The target is Replication protein RepA from the TACK group of archaea, or possibly one domain of it; proteins of this family bind single-stranded DNA. The binder is a 68-residue minibinder with three helices. All structures and binding outcomes described here come from a structure prediction model, not from laboratory measurements, so whether any candidate really binds is unknown.

Target sequence: MRISVISEIYPGQKALLIGIVVQSLENYIIVDDGTGKARVYSDQASKFRPKTPVLVAGMVRSAEEGMREIEAEAVVDVSGISLKDLSEVRVLMAKVYDIEREMMRRDVR

Starting binder sequence: MLEKIRKFAREFARRAKREYHKARKQGDPAVPFVLPIYGLQFFIAVKKNFKSPKERELAYEEFLEGLQ

The predicted pose of the binder on its target:
């Protein structure tokens, strides 16, 4: 699955995002990836402090008022990644995605 | 050192592949997230364990080869 940007996701899809936590509450975090903000619901939400870079995997529920709402299946602390690393991460993830597509083709038969 | 990098990358890739196929066999709805999460965790692990850009590029290439 490719990493998406917040401005390009829609309700009803699964999404994979990288962004920065800008607010953390008990049951959700607000994540900003430079294209928009997403409210990410998670029972682990309070563990993620503001300014923490995260990977969010989940289901997009809503895009009301221009803010996406996501029910997270996973939120991963990626503090080992700097902003300078994001382009390299996206390149690696695109190659991983291409391999996954080949795995799915081989399994169809 | 090259052997150490290859072994590290290939072991990580083998685990990622195993978990991907396990999740597919079980019909787990998390299947689309398995390889991306492992890939990202691998990227972080490479930065932590190998400091040279050349070593890191080799590690990424070996990881991708191991997934295939």
């Amino acid at each position: 699955m490719r990493i998406s940007v917040i401005s390009e996701i829609y309700p009803g899809q699964k999404a994979l995002l990288i962004g920065i936590v800008v607010q953390s509450l008990e049951n959700y975090i607000i994540v900003d990836d430079g294209t928009g903000k997403a409210r990410v619901y998670s029972d682990q939400a309070s563990k993620f402090r503001p300014k923490t870079p995260v990977l969010v995997a989940g289901m997009v529920r809503s895009a009301e008022e221009g803010m996406r709402e996501i029910e997270a299946e996973a939120v991963v602390d990626v503090s080992g990644i700097s902003l300078k690393d994001l382009s390299e991460v996206r390149v690696l993830m695109a190659k991983v995605y291409d391999i996954e597509r080949e795995m799915m083709r081989r399994d169809v038969r | 050192m090259l052997e150490k990098i290859r072994k590290f990358a290939r072991e990580f890739a083998r685990r990622a592949k195993r978990e991907y196929h396990k999740a597919r066999k079980q019909g787990d709805p998390a299947v689309p997230f398995v390889l991306p999460i492992y890939g990202l965790q691998f990227f972080i692990a490479v930065k932590k364990n190998f400091k040279s850009p050349k070593e890191r590029e080799l590690a990424y290439e070996e990881f991708l080869e191991g997934l295939q």

The site on the target combines a helical face with a neighbouring sheet. The helical face offers nonpolar side chains, including target Leu92, Met93, Val96, Ile99 and Met103, edged by acidic Asp85, Glu88, Glu100 and Asp107. The strands add Leu16, Ile18, Leu55 and Ala57, with acidic Glu73 nearby. In the starting model, helix 2 of the binder lies across both surfaces, while helices 1 and 3 reach other parts of the helical face. Each candidate below changes the current lead, meaning the best-ranked design so far, which at first is the starting binder.

## Candidate 1: G39M

Problem: Binder Gly39 sits in the middle of helix 2 and has no side chain beyond a hydrogen. What happens when the mutation G39M puts a long, nonpolar one there?

Solution: The modelled interface improves, and G39M becomes part of the current lead. Gly39 only grazes target Leu92 and Met93, whereas Met39 packs against both and also Val96. A likely reason is that a nonpolar side chain now covers a nonpolar patch. Elsewhere, binder Leu64 loses its contacts with Leu92 and Val96, and binder Asp28 comes near target Glu73, which is also negative.

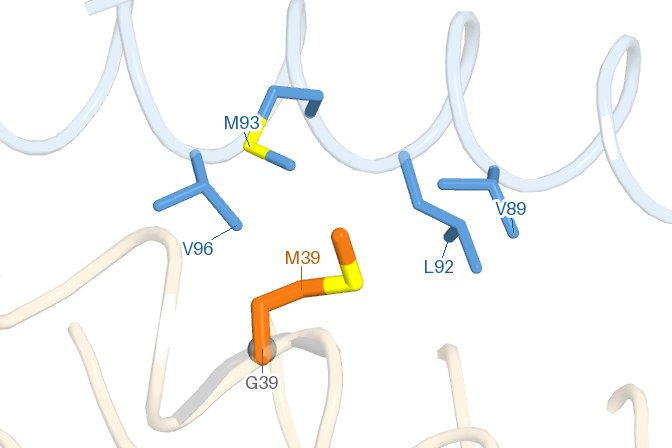
G39M in close-up, with the old side chain gray, the new one orange and target residues Val89, Leu92, Met93 and Val96 blue. Dashes in these pictures mark polar contacts in a single prediction; only those that persist from model to model count as bonds in the text.

## Candidate 2: L40W

Problem: Next to the new methionine, binder Leu40 also faces the target from helix 2. Would a much larger aromatic side chain, L40W, serve better?

Solution: The candidate ranks lower, so Leu40 stays. Leucine packs on target Leu55 and Val89; tryptophan touches those two plus Ile18, Val78 and Met93. More contacts do not bring a better prediction here. Tryptophan's bulk may strain the surrounding packing, as binder Pro36 loses Met93 and binder Phe43 loses Leu92.

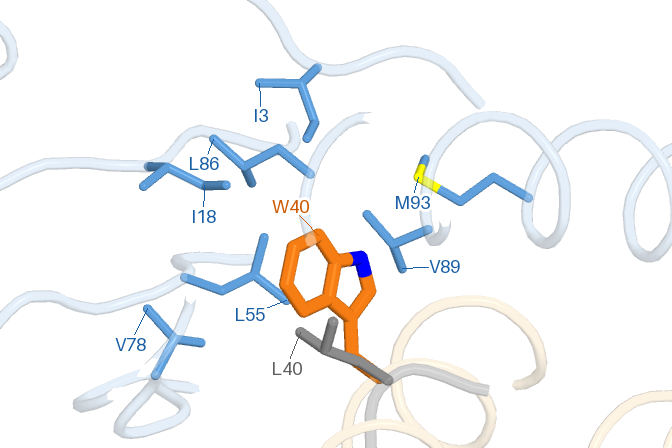
L40W in close-up, with target residues including Ile18, Leu55, Val78, Val89 and Met93.

## Candidate 3: P36A

Problem: Binder Pro36 lies near the start of helix 2. Can the smaller alanine of P36A replace it?

Solution: Computed binding goes down, and the current lead keeps its proline. Pro36 packs on target Leu16 and Met93, while Ala36 holds only Met93. Binder Ala30 also loses its contact with Glu73. The smaller side chain probably covers less of the nonpolar surface.

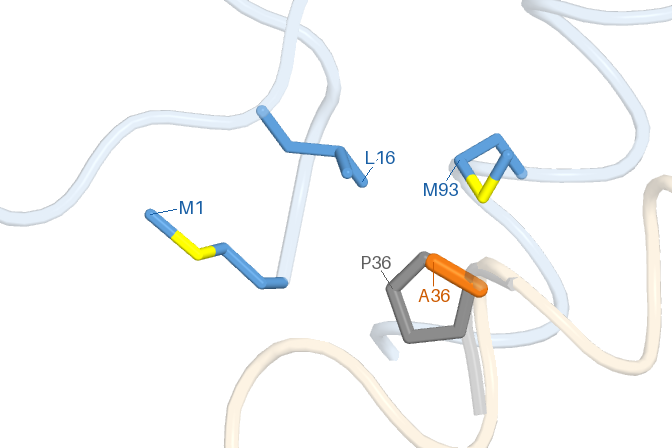
P36A in close-up, with target residues Met1, Leu16 and Met93.

## Candidate 4: I44T

Problem: Binder Ile44 is a branched, fully nonpolar residue in helix 2. The mutation I44T keeps the branching but adds a hydroxyl group. Is the trade worthwhile?

Solution: This mutation is predicted to weaken binding, and it is not carried forward. Ile44 packs on target Val78, Gly80 and Ile81. Thr44 merely grazes Ser79, Gly80 and Ile81, and its contact with Val78 is gone. Threonine is smaller and more polar, which likely suits this nonpolar spot less well, even though binder Phe33 gains a contact with Leu16.

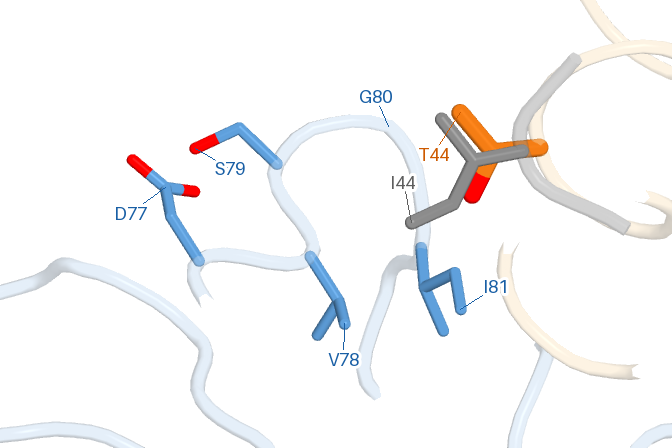
I44T in close-up, with target residues Asp77, Val78, Ser79, Gly80 and Ile81.

## Candidate 5: I37F

Problem: Binder Ile37 points from helix 2 towards the target's strands. Does the larger, aromatic side chain of I37F make more of that surface?

Solution: The modelled interface deteriorates, so isoleucine remains. Ile37 makes only light contact with target Leu55, Ala57, Ala74 and Val76; Phe37 packs on Val76 alone. Although Asp28 is no longer close to Glu73, binder Ala30 loses Glu73 and binder Ile44 loses Val78. The ring may simply be too bulky to share this surface with its neighbours.

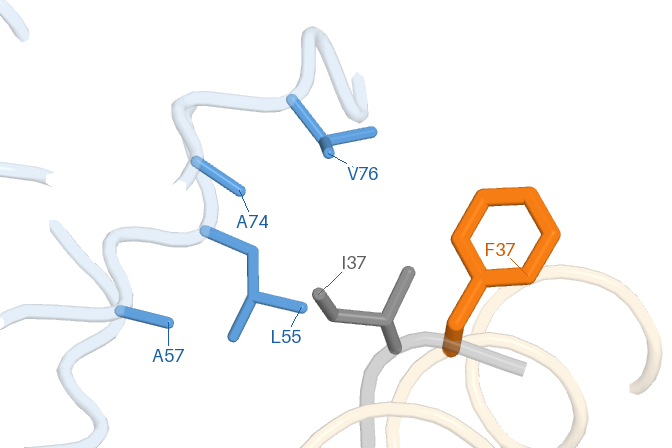
I37F in close-up, with target residues Leu55, Ala57, Ala74 and Val76.

## Candidate 6: L35P

Problem: Binder Leu35 is in the first part of helix 2. What does a switch to proline, L35P, do to the complex?

Solution: It is predicted to destabilize the complex severely, and the current lead is unchanged. Leu35 packs on target Val96, Glu100 and Met103, but Pro35 keeps no steady contact, and the whole binder shifts in the model. Helix 1 suffers too: binder Lys17, Tyr20 and Arg24 each lose a contact. Proline often disturbs a helix, which, along with the lost leucine packing, may explain the size of the drop.

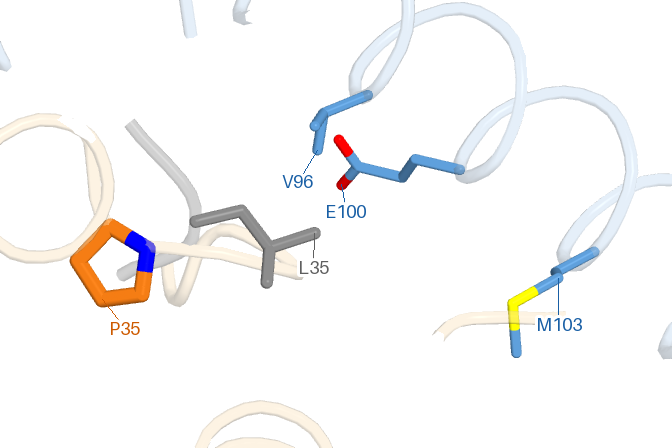
L35P in close-up, with target residues Val96, Glu100 and Met103.

## Candidate 7: L35Y

Problem: The same position can be tested with a large side chain that is partly nonpolar and carries a hydroxyl group. How does L35Y fare?

Solution: The candidate ranks lower than the current lead, though the drop is smaller than with L35P. Tyr35 still packs on target Val96 and Glu100 but gives up Met103. Binder Lys17, Arg24 and Pro32 also lose contacts, while Leu64 gains Leu92. Tyrosine's larger, more polar side chain seems a poorer match than leucine.

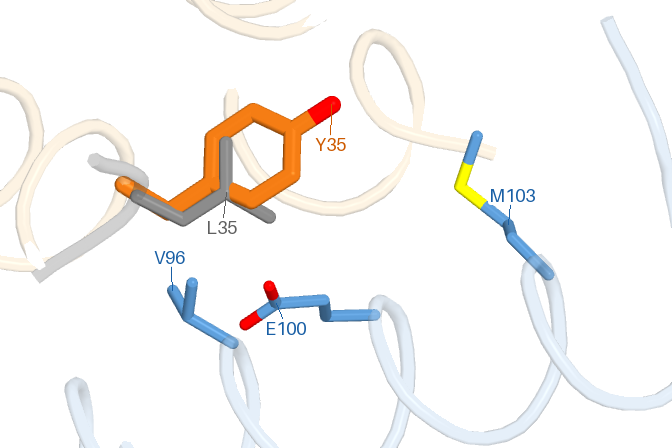
L35Y in close-up, with target residues Val96, Glu100 and Met103.

## Candidate 8: K47Y

Problem: Binder Lys47, towards the end of helix 2, is positively charged. What if K47Y exchanges that charge for an aromatic ring with a hydroxyl?

Solution: Computed binding goes down, and Lys47 is retained. Lysine packs on target Asp85 and forms a salt bridge with it. Tyr47 still packs there and makes a hydrogen bond to Asp85, but it has no positive charge to pair with the aspartate. That loss is a plausible reason, though other contacts move as well: binder Arg24 loses Asp107, and Leu40 trades Val89 for Val76.

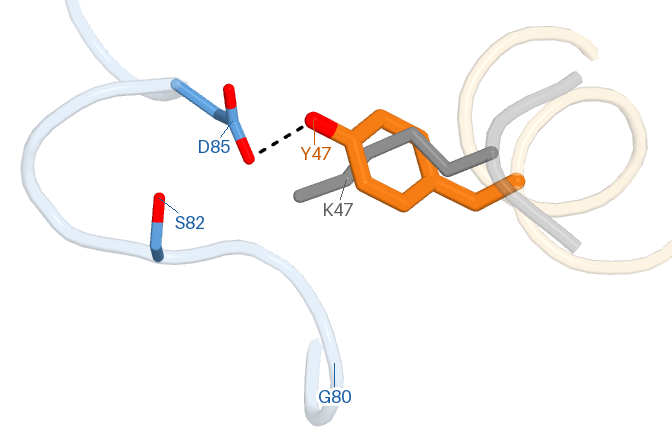
K47Y in close-up, with target residues Gly80, Ser82 and Asp85.

## Candidate 9: L35N

Problem: Asparagine is close to leucine in size but polar. Can L35N stand in at position 35 of helix 2?

Solution: Binding is predicted to weaken greatly, so leucine stays. Asn35 has no steady contact with the target, where Leu35 packs on Val96, Glu100 and Met103. Binder Lys17 and Tyr20 lose Met103 too, and Tyr20 also loses Glu100. Binder Phe33 gains packing and a backbone hydrogen bond to Glu100, without rescuing the prediction. Since the two side chains are similar in size, polarity is the likelier problem.

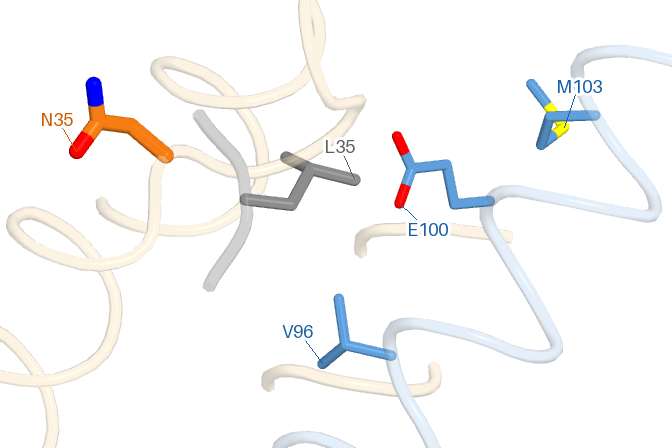
L35N in close-up, with target residues Val96, Glu100 and Met103.

## Candidate 10: M39E

Problem: Return to position 39, now methionine. What follows if M39E gives it a negative charge?

Solution: The modelled interface deteriorates sharply, and Met39 is kept. The contacts alone would not suggest this: Glu39 still packs on target Leu92, Met93 and Val96, and its side chain adds a hydrogen bond to the backbone of Met93. The probable cost is placing a charged group against a nonpolar patch.

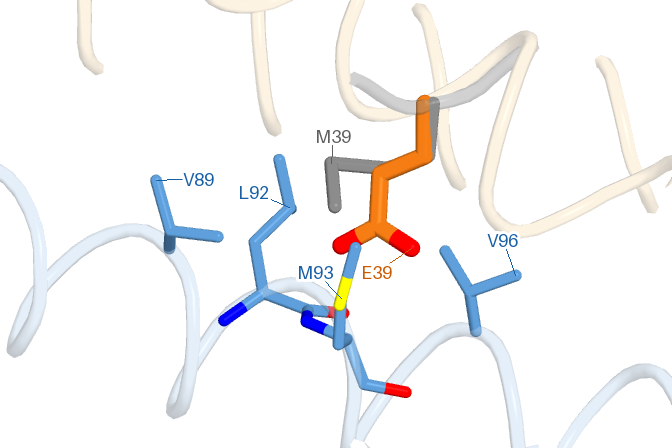
M39E in close-up, with target residues Val89, Leu92, Met93 and Val96.

## Candidate 11: F33K

Problem: Binder Phe33 sits at the start of helix 2, with acidic Glu73 of the target nearby. Might a positive charge, F33K, be a better choice?

Solution: This candidate ranks far lower, and phenylalanine remains. Phe33 packs on target Met1, Lys14, Ala57, Gly58 and Glu73. Lys33 keeps only Glu73 from that set and adds a side-chain hydrogen bond to the backbone of Ala72. The binder's Pro29 also loses its backbone hydrogen bond to Lys14. Being near one acidic residue apparently does not make up for the broad contact of the aromatic ring.

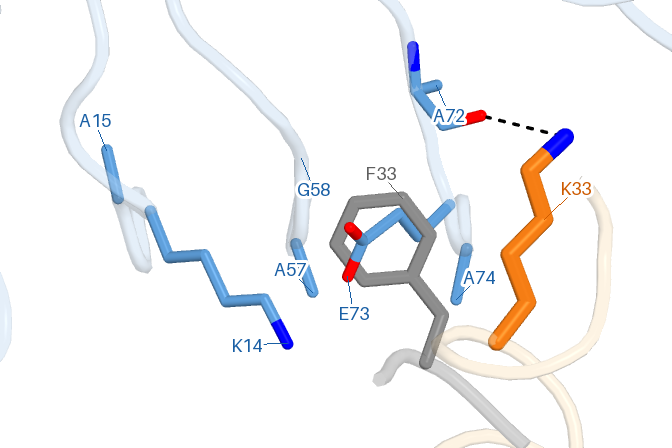
F33K in close-up, with target residues including Lys14, Ala57, Gly58, Ala72 and Glu73.

## Candidate 12: F43W

Problem: Binder Phe43 is an aromatic residue in helix 2. Does the larger aromatic of F43W improve on it?

Solution: It is predicted to weaken binding, so the current lead keeps Phe43. Both side chains pack on target Ile81, Asp85 and Val89. Trp43 gains a hydrogen bond to Glu88 but loses Leu92, while binder Ile44 loses Gly80 and Ile81 and Lys47 no longer packs on Asp85. The extra bulk may be crowding these neighbours.

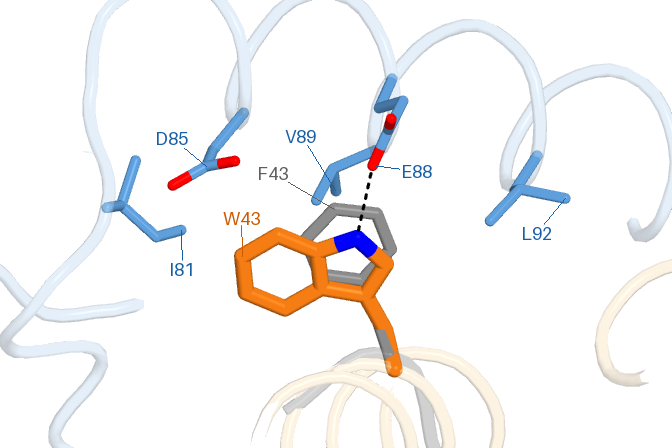
F43W in close-up, with target residues Ile81, Asp85, Glu88, Val89 and Leu92.

## Candidate 13: F43M

Problem: Now take the same position the other way, replacing the ring with a slimmer, flexible, nonpolar chain. What does F43M do?

Solution: The mutation is predicted to strengthen binding, and the current lead becomes G39M + F43M. Met43 packs on target Glu88, Val89 and Leu92, giving up Ile81 and Asp85. Around it, binder Phe33 gains Leu16, Leu64 gains Leu92, and Asp28 is no longer close to Glu73. Perhaps the slimmer side chain lets its surroundings pack better while staying nonpolar.

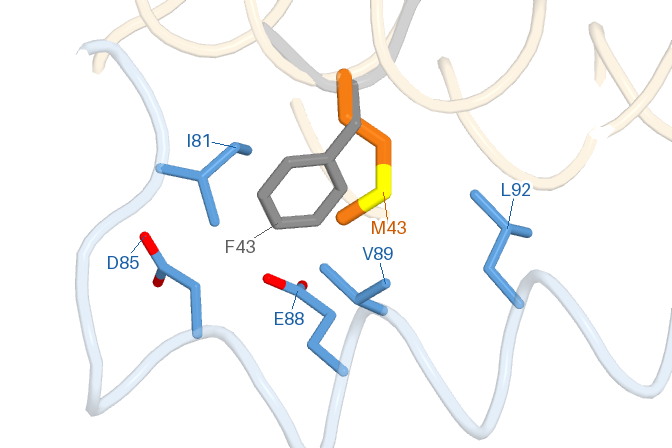
F43M in close-up, with target residues Ile81, Asp85, Glu88, Val89 and Leu92.

## Candidate 14: H21E

Problem: Binder His21 is in helix 1. Does a negative charge there, H21E, matter?

Solution: Computed binding is about the same, and the lead stands. Both His21 and Glu21 only graze target Met103, which fits the small effect. Asp28 again lies close to Glu73, with no clear penalty.

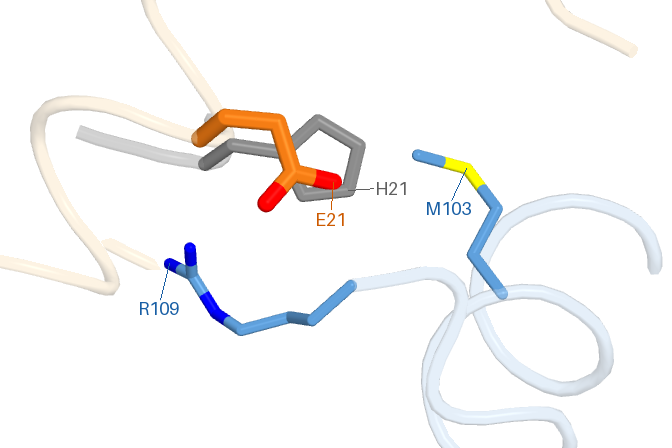
H21E in close-up, with target residues Met103 and Arg109.

## Candidate 15: K47Y

Problem: With Met43 now in place, does K47Y give a different answer from before?

Solution: The candidate again ranks lower, and Lys47 stays. Tyr47 packs on target Ile81 and Asp85 and forms hydrogen bonds to Asp85 and Glu88. Even so, the salt bridge between Lys47 and Asp85 is lost, which remains the simplest explanation in both backgrounds.

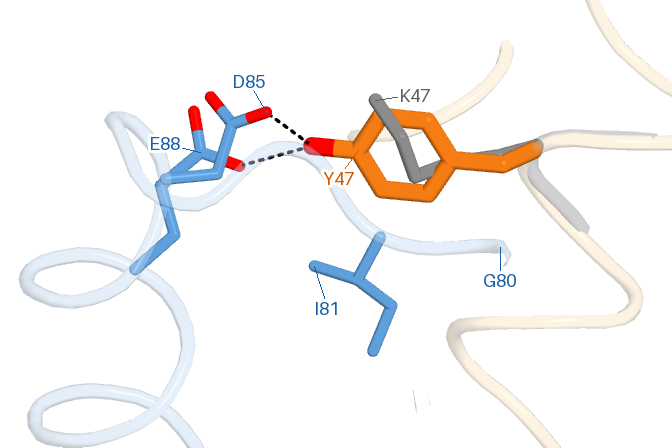
K47Y in close-up, in the later lead, with target residues Gly80, Ile81, Asp85 and Glu88.

## Candidate 16: M1N

Problem: Binder Met1 is in the loop at the chain's start. What does the polar replacement M1N change?

Solution: Essentially nothing: the modelled interface holds level, and the lead is unchanged. Neither Met1 nor Asn1 has a steady contact with the target, so a small effect is unsurprising.

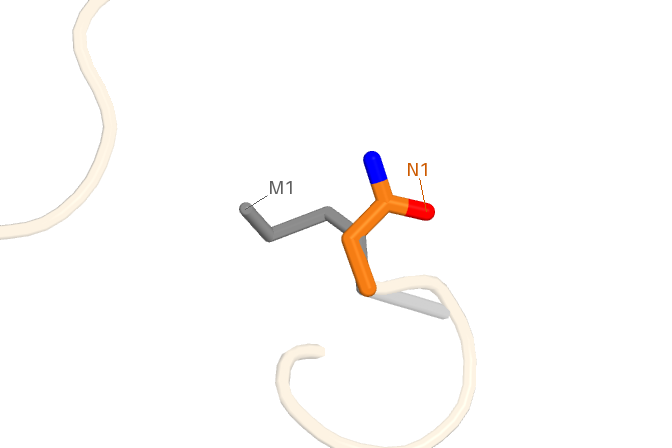
M1N in close-up, where no target residue is close enough to be drawn.

## Candidate 17: L40W

Problem: Position 43 now holds a slimmer residue. Does that make room for L40W?

Solution: Computed binding goes down once more, and Leu40 is kept. Trp40 touches target Ile18, Leu55, Val78, Ile81, Val89 and Met93, far more than leucine's Leu55 and Val89. Binder Ile44 loses Gly80. As before, excess bulk is a reasonable guess, but the contacts do not settle it.

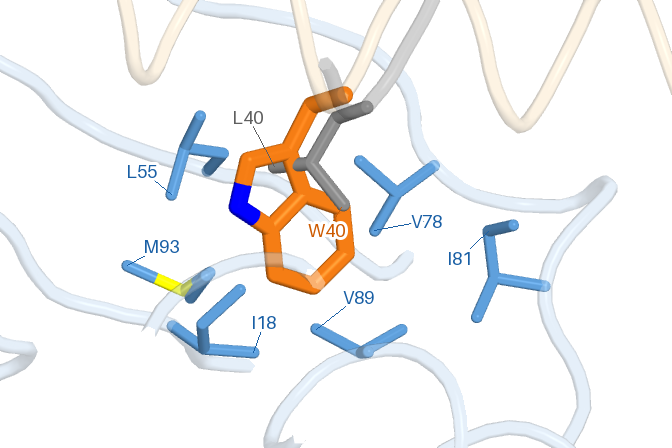
L40W in close-up, in the later lead, with target residues Ile18, Leu55, Val78, Ile81, Val89 and Met93.

## Candidate 18: M43E

Problem: Finally, position 43 in helix 2 can be given a negative charge. How does M43E compare with methionine?

Solution: It is predicted to destabilize the complex, and Met43 remains. Methionine packs on target Glu88, Val89 and Leu92; Glu43 instead lies near Asp85 and Glu88, both negative like itself. Repulsion between like charges is the likely cause, and binder Leu64 also loses Leu92.

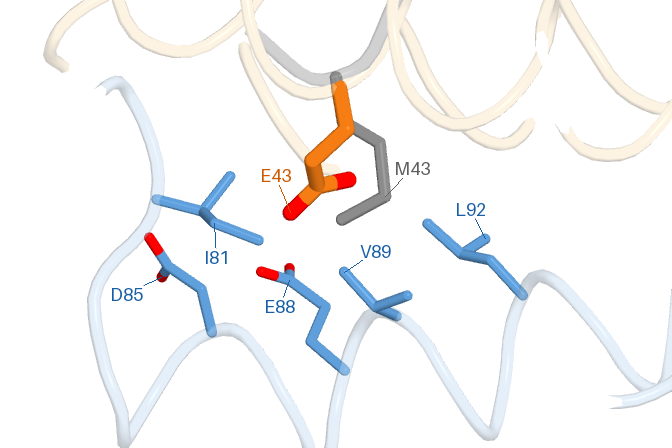
M43E in close-up, with target residues Ile81, Asp85, Glu88, Val89 and Leu92.

## The overall best

The best-ranked design is the starting binder with G39M + F43M, and it ranks far higher than the start.

Final binder sequence: MLEKIRKFAREFARRAKREYHKARKQGDPAVPFVLPIYMLQFMIAVKKNFKSPKERELAYEEFLEGLQ

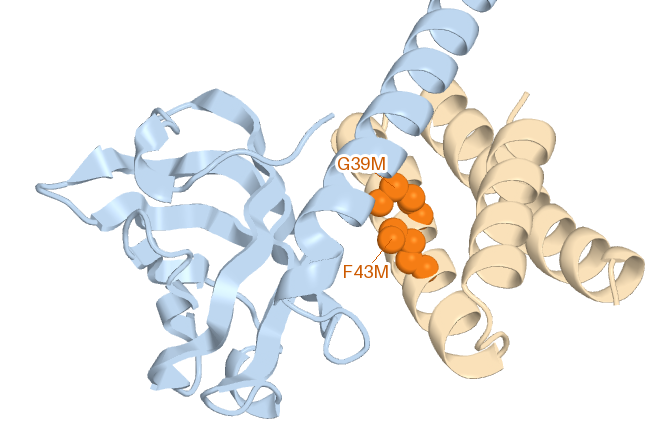
The whole final complex, with the target pale blue, the binder pale orange and the side chains that differ from the start shown as orange spheres.

## What this target wants from a binder

The predictions favor a helix 2 that presents well-sized nonpolar side chains to the target. At position 39, methionine does better than glycine or glutamate against Leu92, Met93 and Val96. At position 43, methionine ranks above phenylalanine, which in turn ranks above tryptophan; glutamate, beside Asp85 and Glu88, also falls below methionine.

Leucine is favored at position 35 over proline, tyrosine and asparagine, and at position 40 over tryptophan in both backgrounds. Phe33 should stay aromatic rather than become lysine, and Pro36, Ile37 and Ile44 each outrank the one replacement tried. Lys47 should keep its positive charge opposite Asp85, since tyrosine ranks lower twice despite its hydrogen bonds.

What to avoid, then, is negative charge at positions 39 and 43, polar or helix-disturbing residues at 35, and added bulk at 37, 40 and 43. Positions 1 and 21 appear tolerant of the single changes tested. Contacts from Tyr20, Arg24, Leu64 and Leu67 also help form the modelled interface, but none of these residues was mutated, so their importance is still open. A final caution is that counting contacts can mislead: L40W gains them and M39E keeps them, yet both rank lower.